The target is a GNAT family N-acetyltransferase from an Anaerolineae bacterium.

Target sequence: MSMTFPNSLQVVYLDGNHHSEIIDLWQRAGLHIRPNGRDSLAAFEGQMATGVQTPIGLRNDEQLVAVVIATHDSRKGWINRLAVDPDYRRQGLAVHLIRLCETHFQHLGIDVWAALIEDWNEASMALFRKAGYLIHDDVIYASRRARADS

Starting binder: NDDFNPNGPLRTYLFSLVVTALRDGEIERTEYKLPAKARSRAKAYEQAYRAAGDLLEKYGRTASVPVRQLN

The predicted pose of the binder on its target:
């Protein structure tokens, strides 16, 4: 058997046809899933239909191993729902997903890129710091849900 | 083994990026070879994935871009 380097991964756009694969990857990566709410197929397809949500994935021959959702509001690009299969961690894939989002935003003419990170999530803060992002601690997020299952 | 070292030697990595996309109902396939100068394999891959992103934008939503190091 030849010496093993990281296997070739395919960079792809994802859409509603990949919804079950994305859900499965989020579950393998330990993300919380709301299958009858925000993570339902209908919600996913509705967000895709707006044109501002762009899921990007990395796949090997067998499965999706990493995913991120790039969104924007015309002023900032947002990097969301980043997940890497646990068996593929420590290979830089999370940083590579961030670079893919940045390239997408640059093509849109968006020059400010951001993520919302919960204050307990030291791993995510370390990831974005490693990717060259400034971590702000002086911005308060205020939100309201119109429905409990939003 | 090419562990990250910000002060390490600058090397040239060579990547193959193969774009497969559906155009007018037909599958088209194009190979791009990308030299990337970097101080680590991880940093070289960042350049390769940026290039893969550019190819996704150029070829559209049906594109698939395998990224492979050649050297």
């Amino acid at each position: 058997m030849s010496m093993t380097f990281p296997n070739s991964l395919q960079v792809v756009y994802l859409d509603g046809n990949h919804h079950s694969e994305i859900i499965d990857l989020w579950q393998r990566a330990g993300l919380h899933i709301r299958p009858n709410g925000r993570d339902s197929l209908a919600a996913f397809e509705g967000q895709m239909a707006t044109g501002v949500q762009t899921p990007i994935g990395l796949r090997n021959d067998e499965q999706l191993v990493a995913v991120v959702i790039a969104t924007h509001d015309s002023r900032k690009g947002w990097i969301n729902r980043l997940a890497v299969d646990p068996d593929y961690r420590r290979q830089g894939l999370a940083v590579h997903l961030i670079r893919l989002c940045e390239t997408h935003f640059q093509h849109l003419g968006i020059d400010v890129w951001a993520a919302l990170i919960e204050d307990w999530n030291e791993a995510s803060m370390a990831l974005f710091r490693k990717a060259g992002y400034l971590i702000h601690d002086d911005v308060i997020y205020a939100s309201r849900r119109a429905r409990a299952d939003s | 083994n090419d562990d990250f070292n910000p002060n390490g030697p600058l090397r040239t990595y060579l990547f193959s990026l193969v774009v497969t996309a559906l155009r007018d109902g037909e599958i088209e396939r194009t190979e791009y070879k990308l030299p990337a100068k970097a101080r680590s394999r991880a940093k070289a891959y960042e350049q390769a994935y940026r290039a893969a992103g550019d190819l996704l934008e150029k070829y559209g939503r049906t594109a698939s871009v395998p990224v492979r190091q050649l050297n």

Every structure and binding effect here is a computed prediction, and none has been measured.

Problem: Each variant is compared with its parent, the best design so far. In the binder's helix, L56 rests on the target's V11, V12 and Y13, while E57 hydrogen-bonds to its Y13 and H104. Briefly: L56->F + E57->D and binding?

Solution: Predicted to impair it greatly. No reliable complex emerges. The ring may crowd the target's strand, or the shorter acid may fall short of its partners.

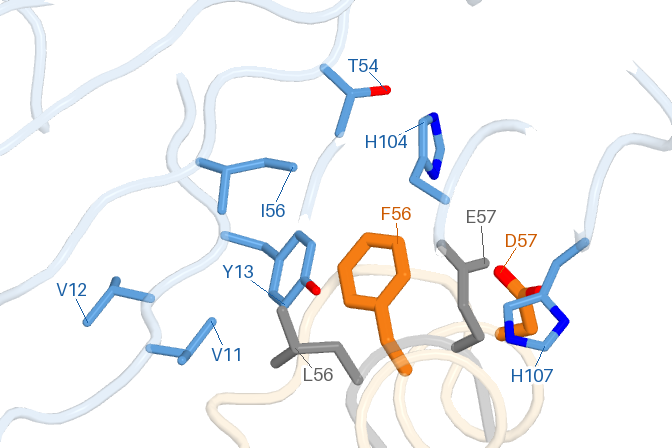
L56->F + E57->D by target V11, Y13 and H104, with old side chains gray, new ones orange and target residues blue. These views use one predicted model apiece and draw its polar contacts as dashes; the discussion ignores those that don't recur across predictions.

Problem: Binder G60, in a loop, grazes the target's Y13, and P66, in a strand, leans on its Q10. Is G60->I + P66->S harmful or helpful?

Solution: Very harmful, by prediction, with no trustworthy placement. Glycine and proline both shape a backbone, so either swap might unsettle the approach to the target.

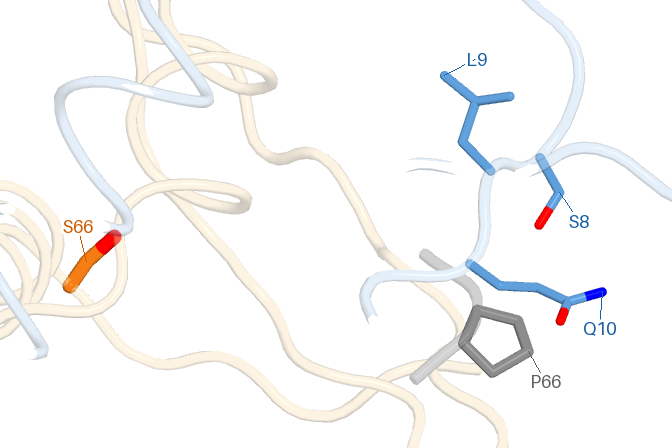
P66->S, laid onto the parent's pose, by target S8, L9 and Q10.

Problem: Binder Y45, in the helix, skims the target's P6 and H96; E57 bonds to its Y13 and H104. Should Y45->H + E57->K bind worse than the parent?

Solution: Yes, far worse in the model. H45 meets target H96 and K57 lies against target H107, but the glutamate's hydrogen bonds are gone. The blame could lie with either swap.

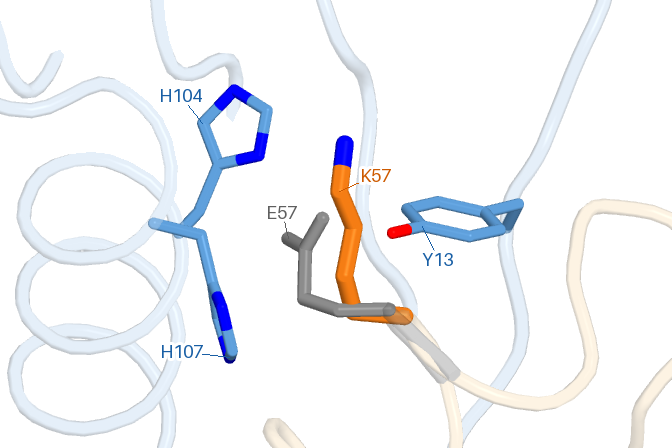
E57->K by target Y13, H104 and H107.

Problem: The binder's helical A52 sits on target V11, and loop residue A63 brushes target V11 through Y13. What does A52->K + A63->T do to binding?

Solution: A large loss is predicted, and the pose becomes uncertain. A long, charged lysine probably suits the nonpolar spot by V11 poorly, though threonine may contribute.

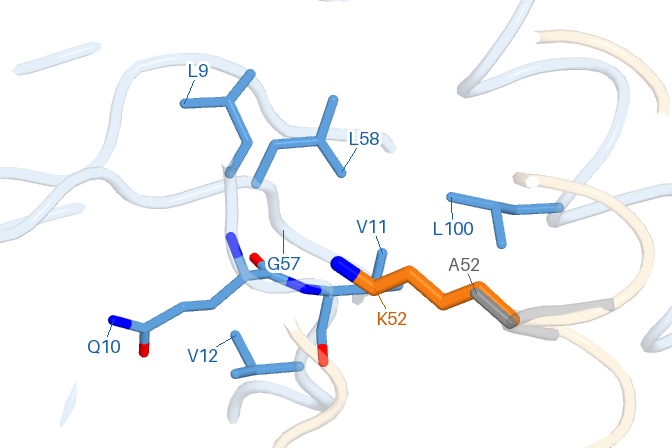
A52->K, overlaid on the parent's pose, near target V11, L58 and L100.

Problem: Binder L56 covers target V11 through Y13, and E57 bonds to target Y13 and H104. Does L56->Q + E57->T help or harm?

Solution: It apparently harms modelled binding badly, leaving no dependable pose. Glutamine puts a polar group on a greasy patch, and threonine may be too short for the old bonds.

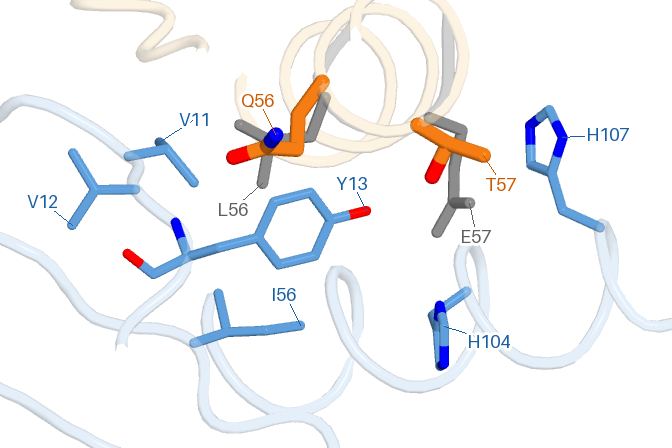
L56->Q + E57->T, on the parent's pose, by target V11, Y13 and H104.

Problem: In the binder's helix, Y49 lies against the target's V11, L58 and H96, and G53 just reaches its L100 and T103. Would Y49->L + G53->S bind worse than the parent?

Solution: Yes, much worse is expected, and the binder finds no convincing position. Leucine may underfill the ring's space, or serine may intrude where the helices approach.

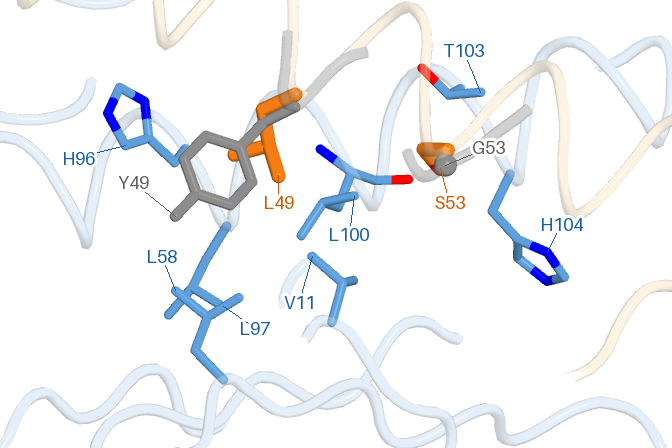
Y49->L + G53->S, on the parent's pose, near target V11, H96 and L100.

Problem: Binder E57 bonds to target Y13 and H104, and P66 rests on target Q10. In short, E57->K + P66->R and binding?

Solution: Predicted to improve it, so this becomes the parent. K57 lies against target H107. R66 keeps the Q10 contact, hydrogen-bonds to the target's S8, backbone included, and forms a salt bridge with its D61. These gains seem to outweigh what is lost, including binder A52's contact with V11 and S64's bond to Q10. Arginine is the likelier source, although neither swap is tested alone.

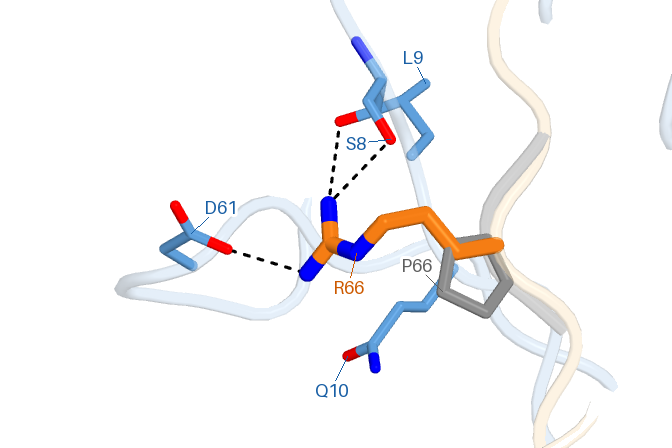
P66->R by target S8, Q10 and D61.

Problem: Binder G53 lightly touches target L100 and T103, while V65, in the strand, bonds backbone to backbone with target V11. Is G53->L + V65->S harmful or helpful?

Solution: Severely harmful, the prediction says, with no credible complex. Leucine may not fit between the helices, and serine favors a strand less than valine does.

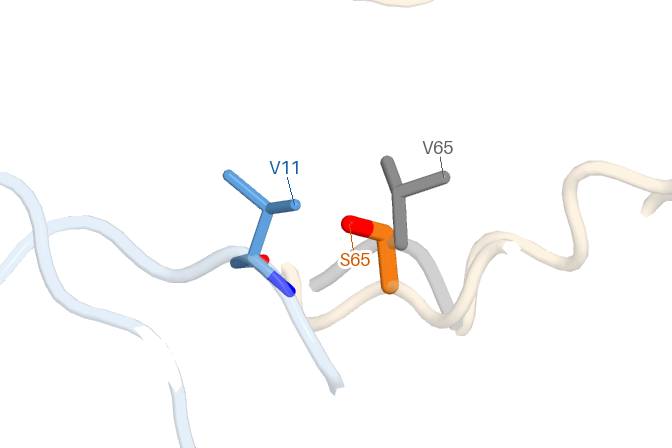
V65->S, on the parent's pose, beside target V11.

Problem: Binder Y45 now rests on target H96, and V65 pairs with target V11. Should Y45->V + V65->Q bind worse than the parent?

Solution: Yes, far worse as computed, without a settled pose. Valine is a poor helix former, and glutamine gives up a branched side chain that may steady the strand.

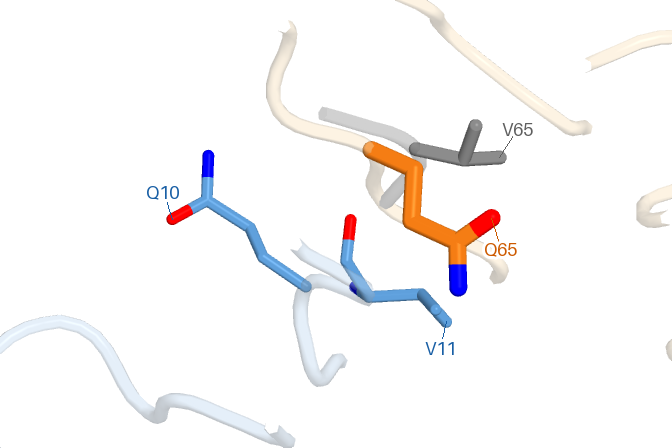
V65->Q, on the parent's pose, by target Q10 and V11.

Problem: Binder Y45 touches target H96, and Y49 touches target V11, L58 and H96. What is the effect of Y45->L + Y49->F?

Solution: Essentially none is predicted, and the parent stays. L45 still meets H96, and F49 contacts target L9, V11 and H96. Binder S64 regains its bond to target Q10, while L56 and R66 give up some contacts. The hydroxyl at 49 seems dispensable in this setting.

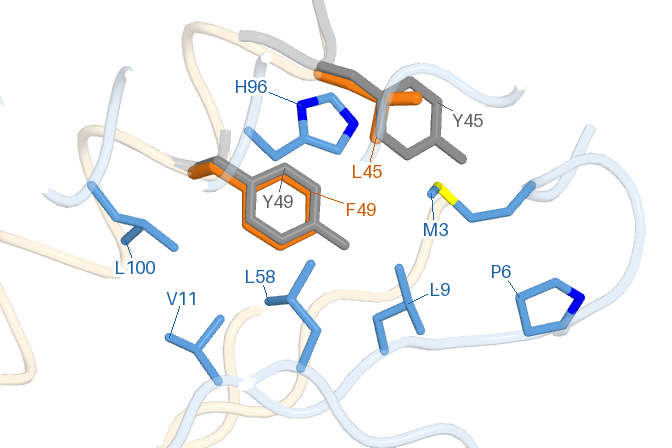
Y45->L + Y49->F near target L9, V11 and H96.

Problem: The binder's helical E46 lies against target V95 and forms a salt bridge with target R99; V65 pairs with target V11. Is E46->V + V65->A helpful or harmful?

Solution: Very harmful, it appears: the model cannot place the binder reliably. Valine cannot answer the arginine's charge, and alanine may loosen the strand.

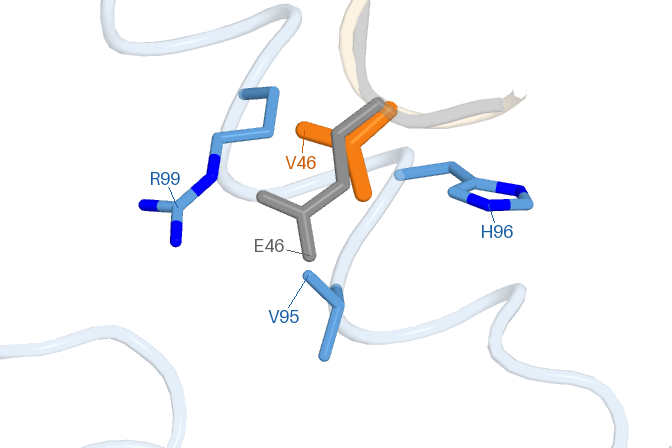
E46->V, on the parent's pose, by target V95, H96 and R99.

Problem: Binder D54, in the helix, hydrogen-bonds to target H107, and loop residue R61 leans on target Y13. Would D54->L + R61->I bind worse than the parent?

Solution: Yes, it is expected to bind worse. L54 touches target T103 and I61 stays on Y13, but nonpolar contact seemingly fails to repay the lost bond to H107.

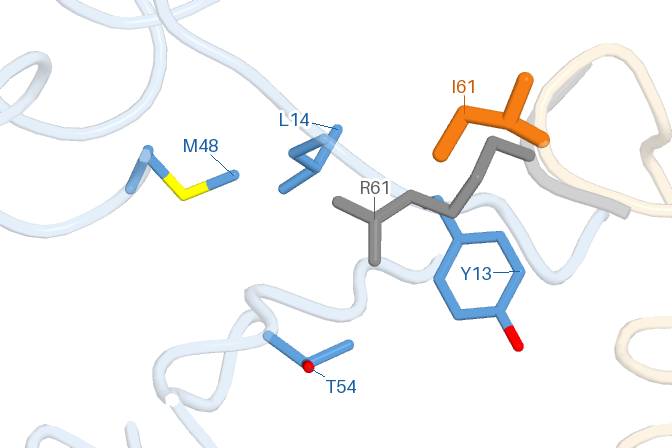
R61->I near target Y13, L14 and M48.

Problem: Binder Y45 rests on target H96, and S64, in the strand, only skims target Q10 through V12. Briefly: Y45->Q + S64->I and binding?

Solution: Improves it, by prediction, and both swaps pass into the new parent. Q45 keeps the H96 contact, and I64 settles against Q10 and V12, though R66 loses its bond to the backbone of target S8. Isoleucine favors strands and offers more nonpolar surface, a plausible explanation, but glutamine may share the credit.

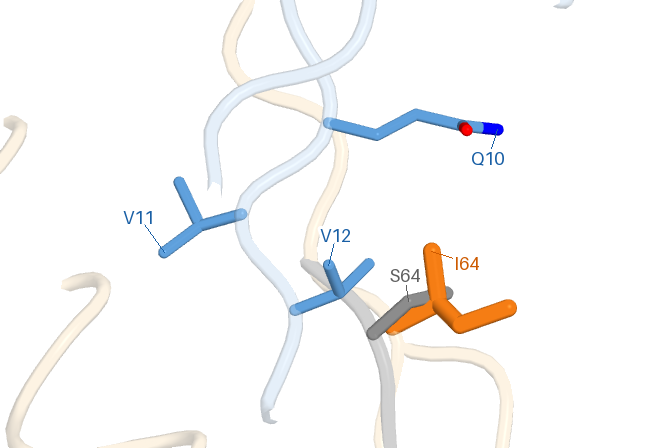
S64->I by target Q10, V11 and V12.

Problem: In this parent, binder Y49 contacts target V11 and H96, and R61 forms a salt bridge with target D15. Is Y49->F + R61->E harmful or helpful?

Solution: Strongly harmful in the model, with no clear pose. Phenylalanine was tolerated earlier in different company, so suspicion falls on placing an acid beside D15.

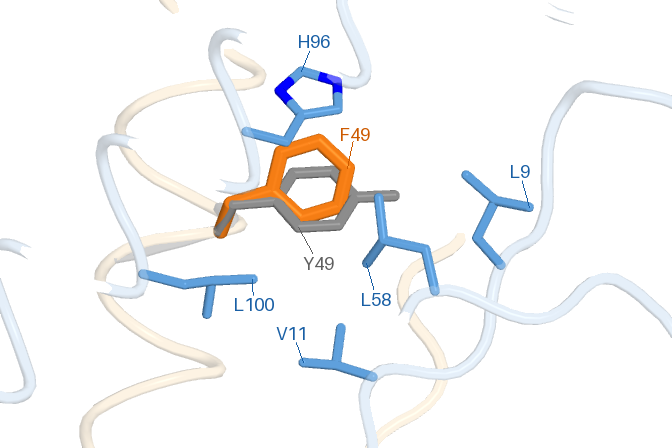
Y49->F, on the parent's pose, near target V11, L58 and H96.

Problem: Binder E46 pairs with target R99, while R66 bonds to target S8, touches Q10 and pairs with D61. Should E46->Y + R66->D bind worse than the parent?

Solution: Yes, far worse is predicted. Y46 lies on target V95 and H96, and D66 hydrogen-bonds to Q10. Both salt bridges vanish, however, which probably outweighs the new contacts.

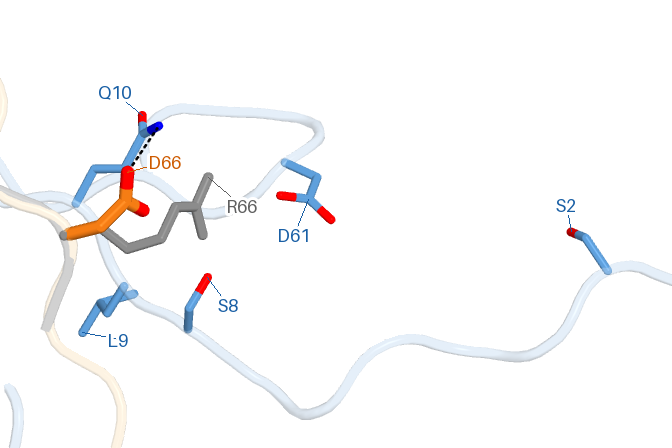
R66->D by target S8, Q10 and D61.

Problem: Binder E46 pairs with target R99. A helical turn away, R50 lies against that same arginine, despite their like charges, and pairs with target E102. How does E46->A + R50->K affect binding?

Solution: It impairs computed binding. A46 hardly reaches R99, and K50 touches it but misses E102. Binder K43 no longer sits near R99, yet that relief apparently cannot offset the lost salt bridges.

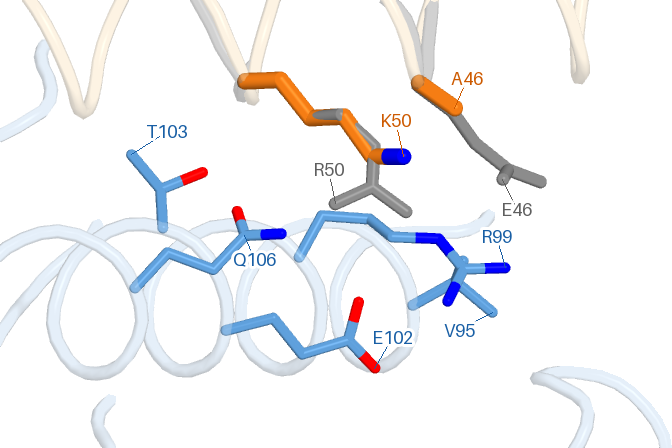
E46->A + R50->K by target V95, R99 and E102.

Problem: Binder E46 contacts target V95 and R99, and Q69, in the strand, grazes target N7. Does E46->I + Q69->D harm or help?

Solution: It harms predicted binding. I46 keeps both contacts but not the salt bridge, D69 gains a backbone bond to N7, and binder Q45 leaves target H96. Every variant that removes E46 fares worse, suggesting that its charge matters.

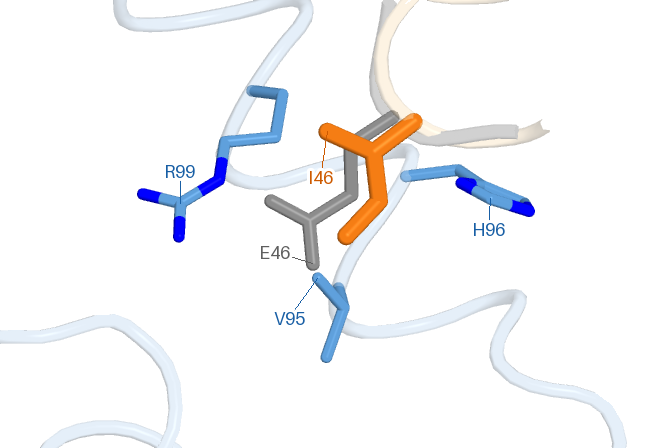
E46->I by target V95, H96 and R99.

Problem: Binder D54 bonds to target H107, and L56 rests on target V11 and Y13. Would D54->S + L56->Y bind worse than the parent?

Solution: Yes, much worse by prediction, with the pose in doubt. Serine may not reach H107, and tyrosine, like phenylalanine before it, may be too bulky at 56.

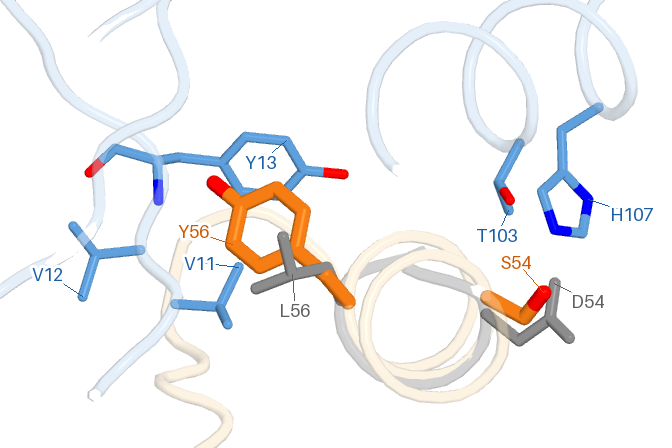
D54->S + L56->Y, on the parent's pose, by target V11, Y13 and H107.

Problem: Binder Y49 lies on target V11 and H96, and R66 engages target S8, Q10 and D61. Briefly: Y49->K + R66->Q and binding?

Solution: Predicted to impair it sharply, leaving no firm pose. Lysine brings charge to a largely nonpolar spot, and glutamine cannot form the salt bridge.

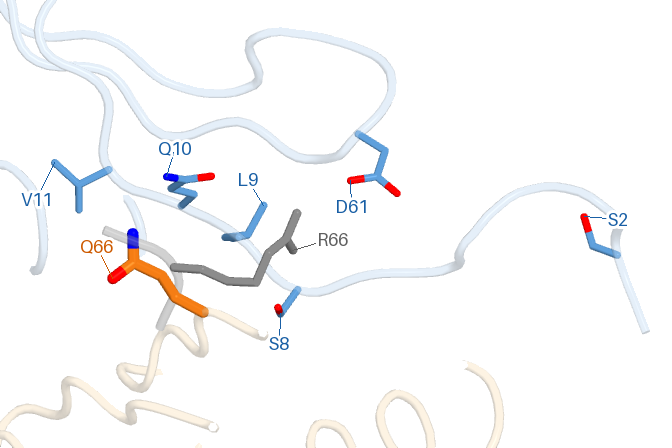
R66->Q by target S8, Q10 and D61.

The best design carries Y45->Q + E57->K + S64->I + P66->R. It is predicted to bind far better than the start, with a confidently modelled interface.

Final binder: NDDFNPNGPLRTYLFSLVVTALRDGEIERTEYKLPAKARSRAKAQEQAYRAAGDLLKKYGRTAIVRVRQLN

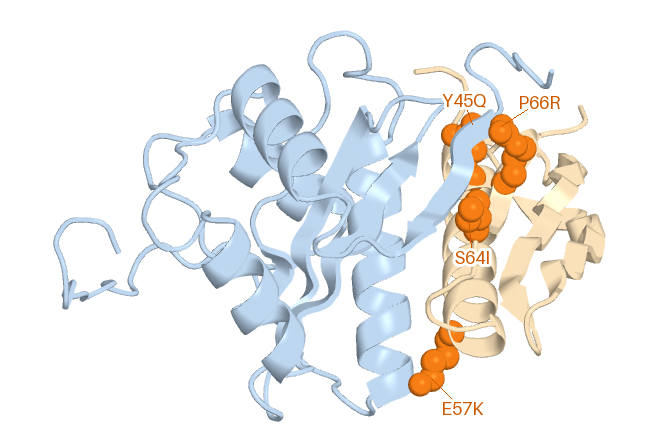
The final complex, target pale blue and binder pale orange, with side chains changed from the start as orange spheres.

What does this target want? Because the swaps come in pairs, preferences at single positions remain inferences. The predictions favor a binder strand whose V65 and V67 pair through their backbones with target V11 and L9. A branched, nonpolar side chain at binder 64 suits target Q10 and V12, and arginine at 66 reaches target S8 and D61.

Along the binder's helix, they favor an aromatic ring at 49 and leucine at 56 around target V11, with small residues at 52 and 53. Glutamine or leucine at 45 is acceptable against target H96, as is lysine at 57 against target H107. Polar partners complete the site: binder E46 for target R99, R50 for E102, D54 for H107 and, from the loop, R61 for D15.

The predictions disfavor acids at binder 61 or 66, lysine at 49 or 52, rings or glutamine at 56, weaker strand formers at 65, and trading a salt bridge for nonpolar contact alone.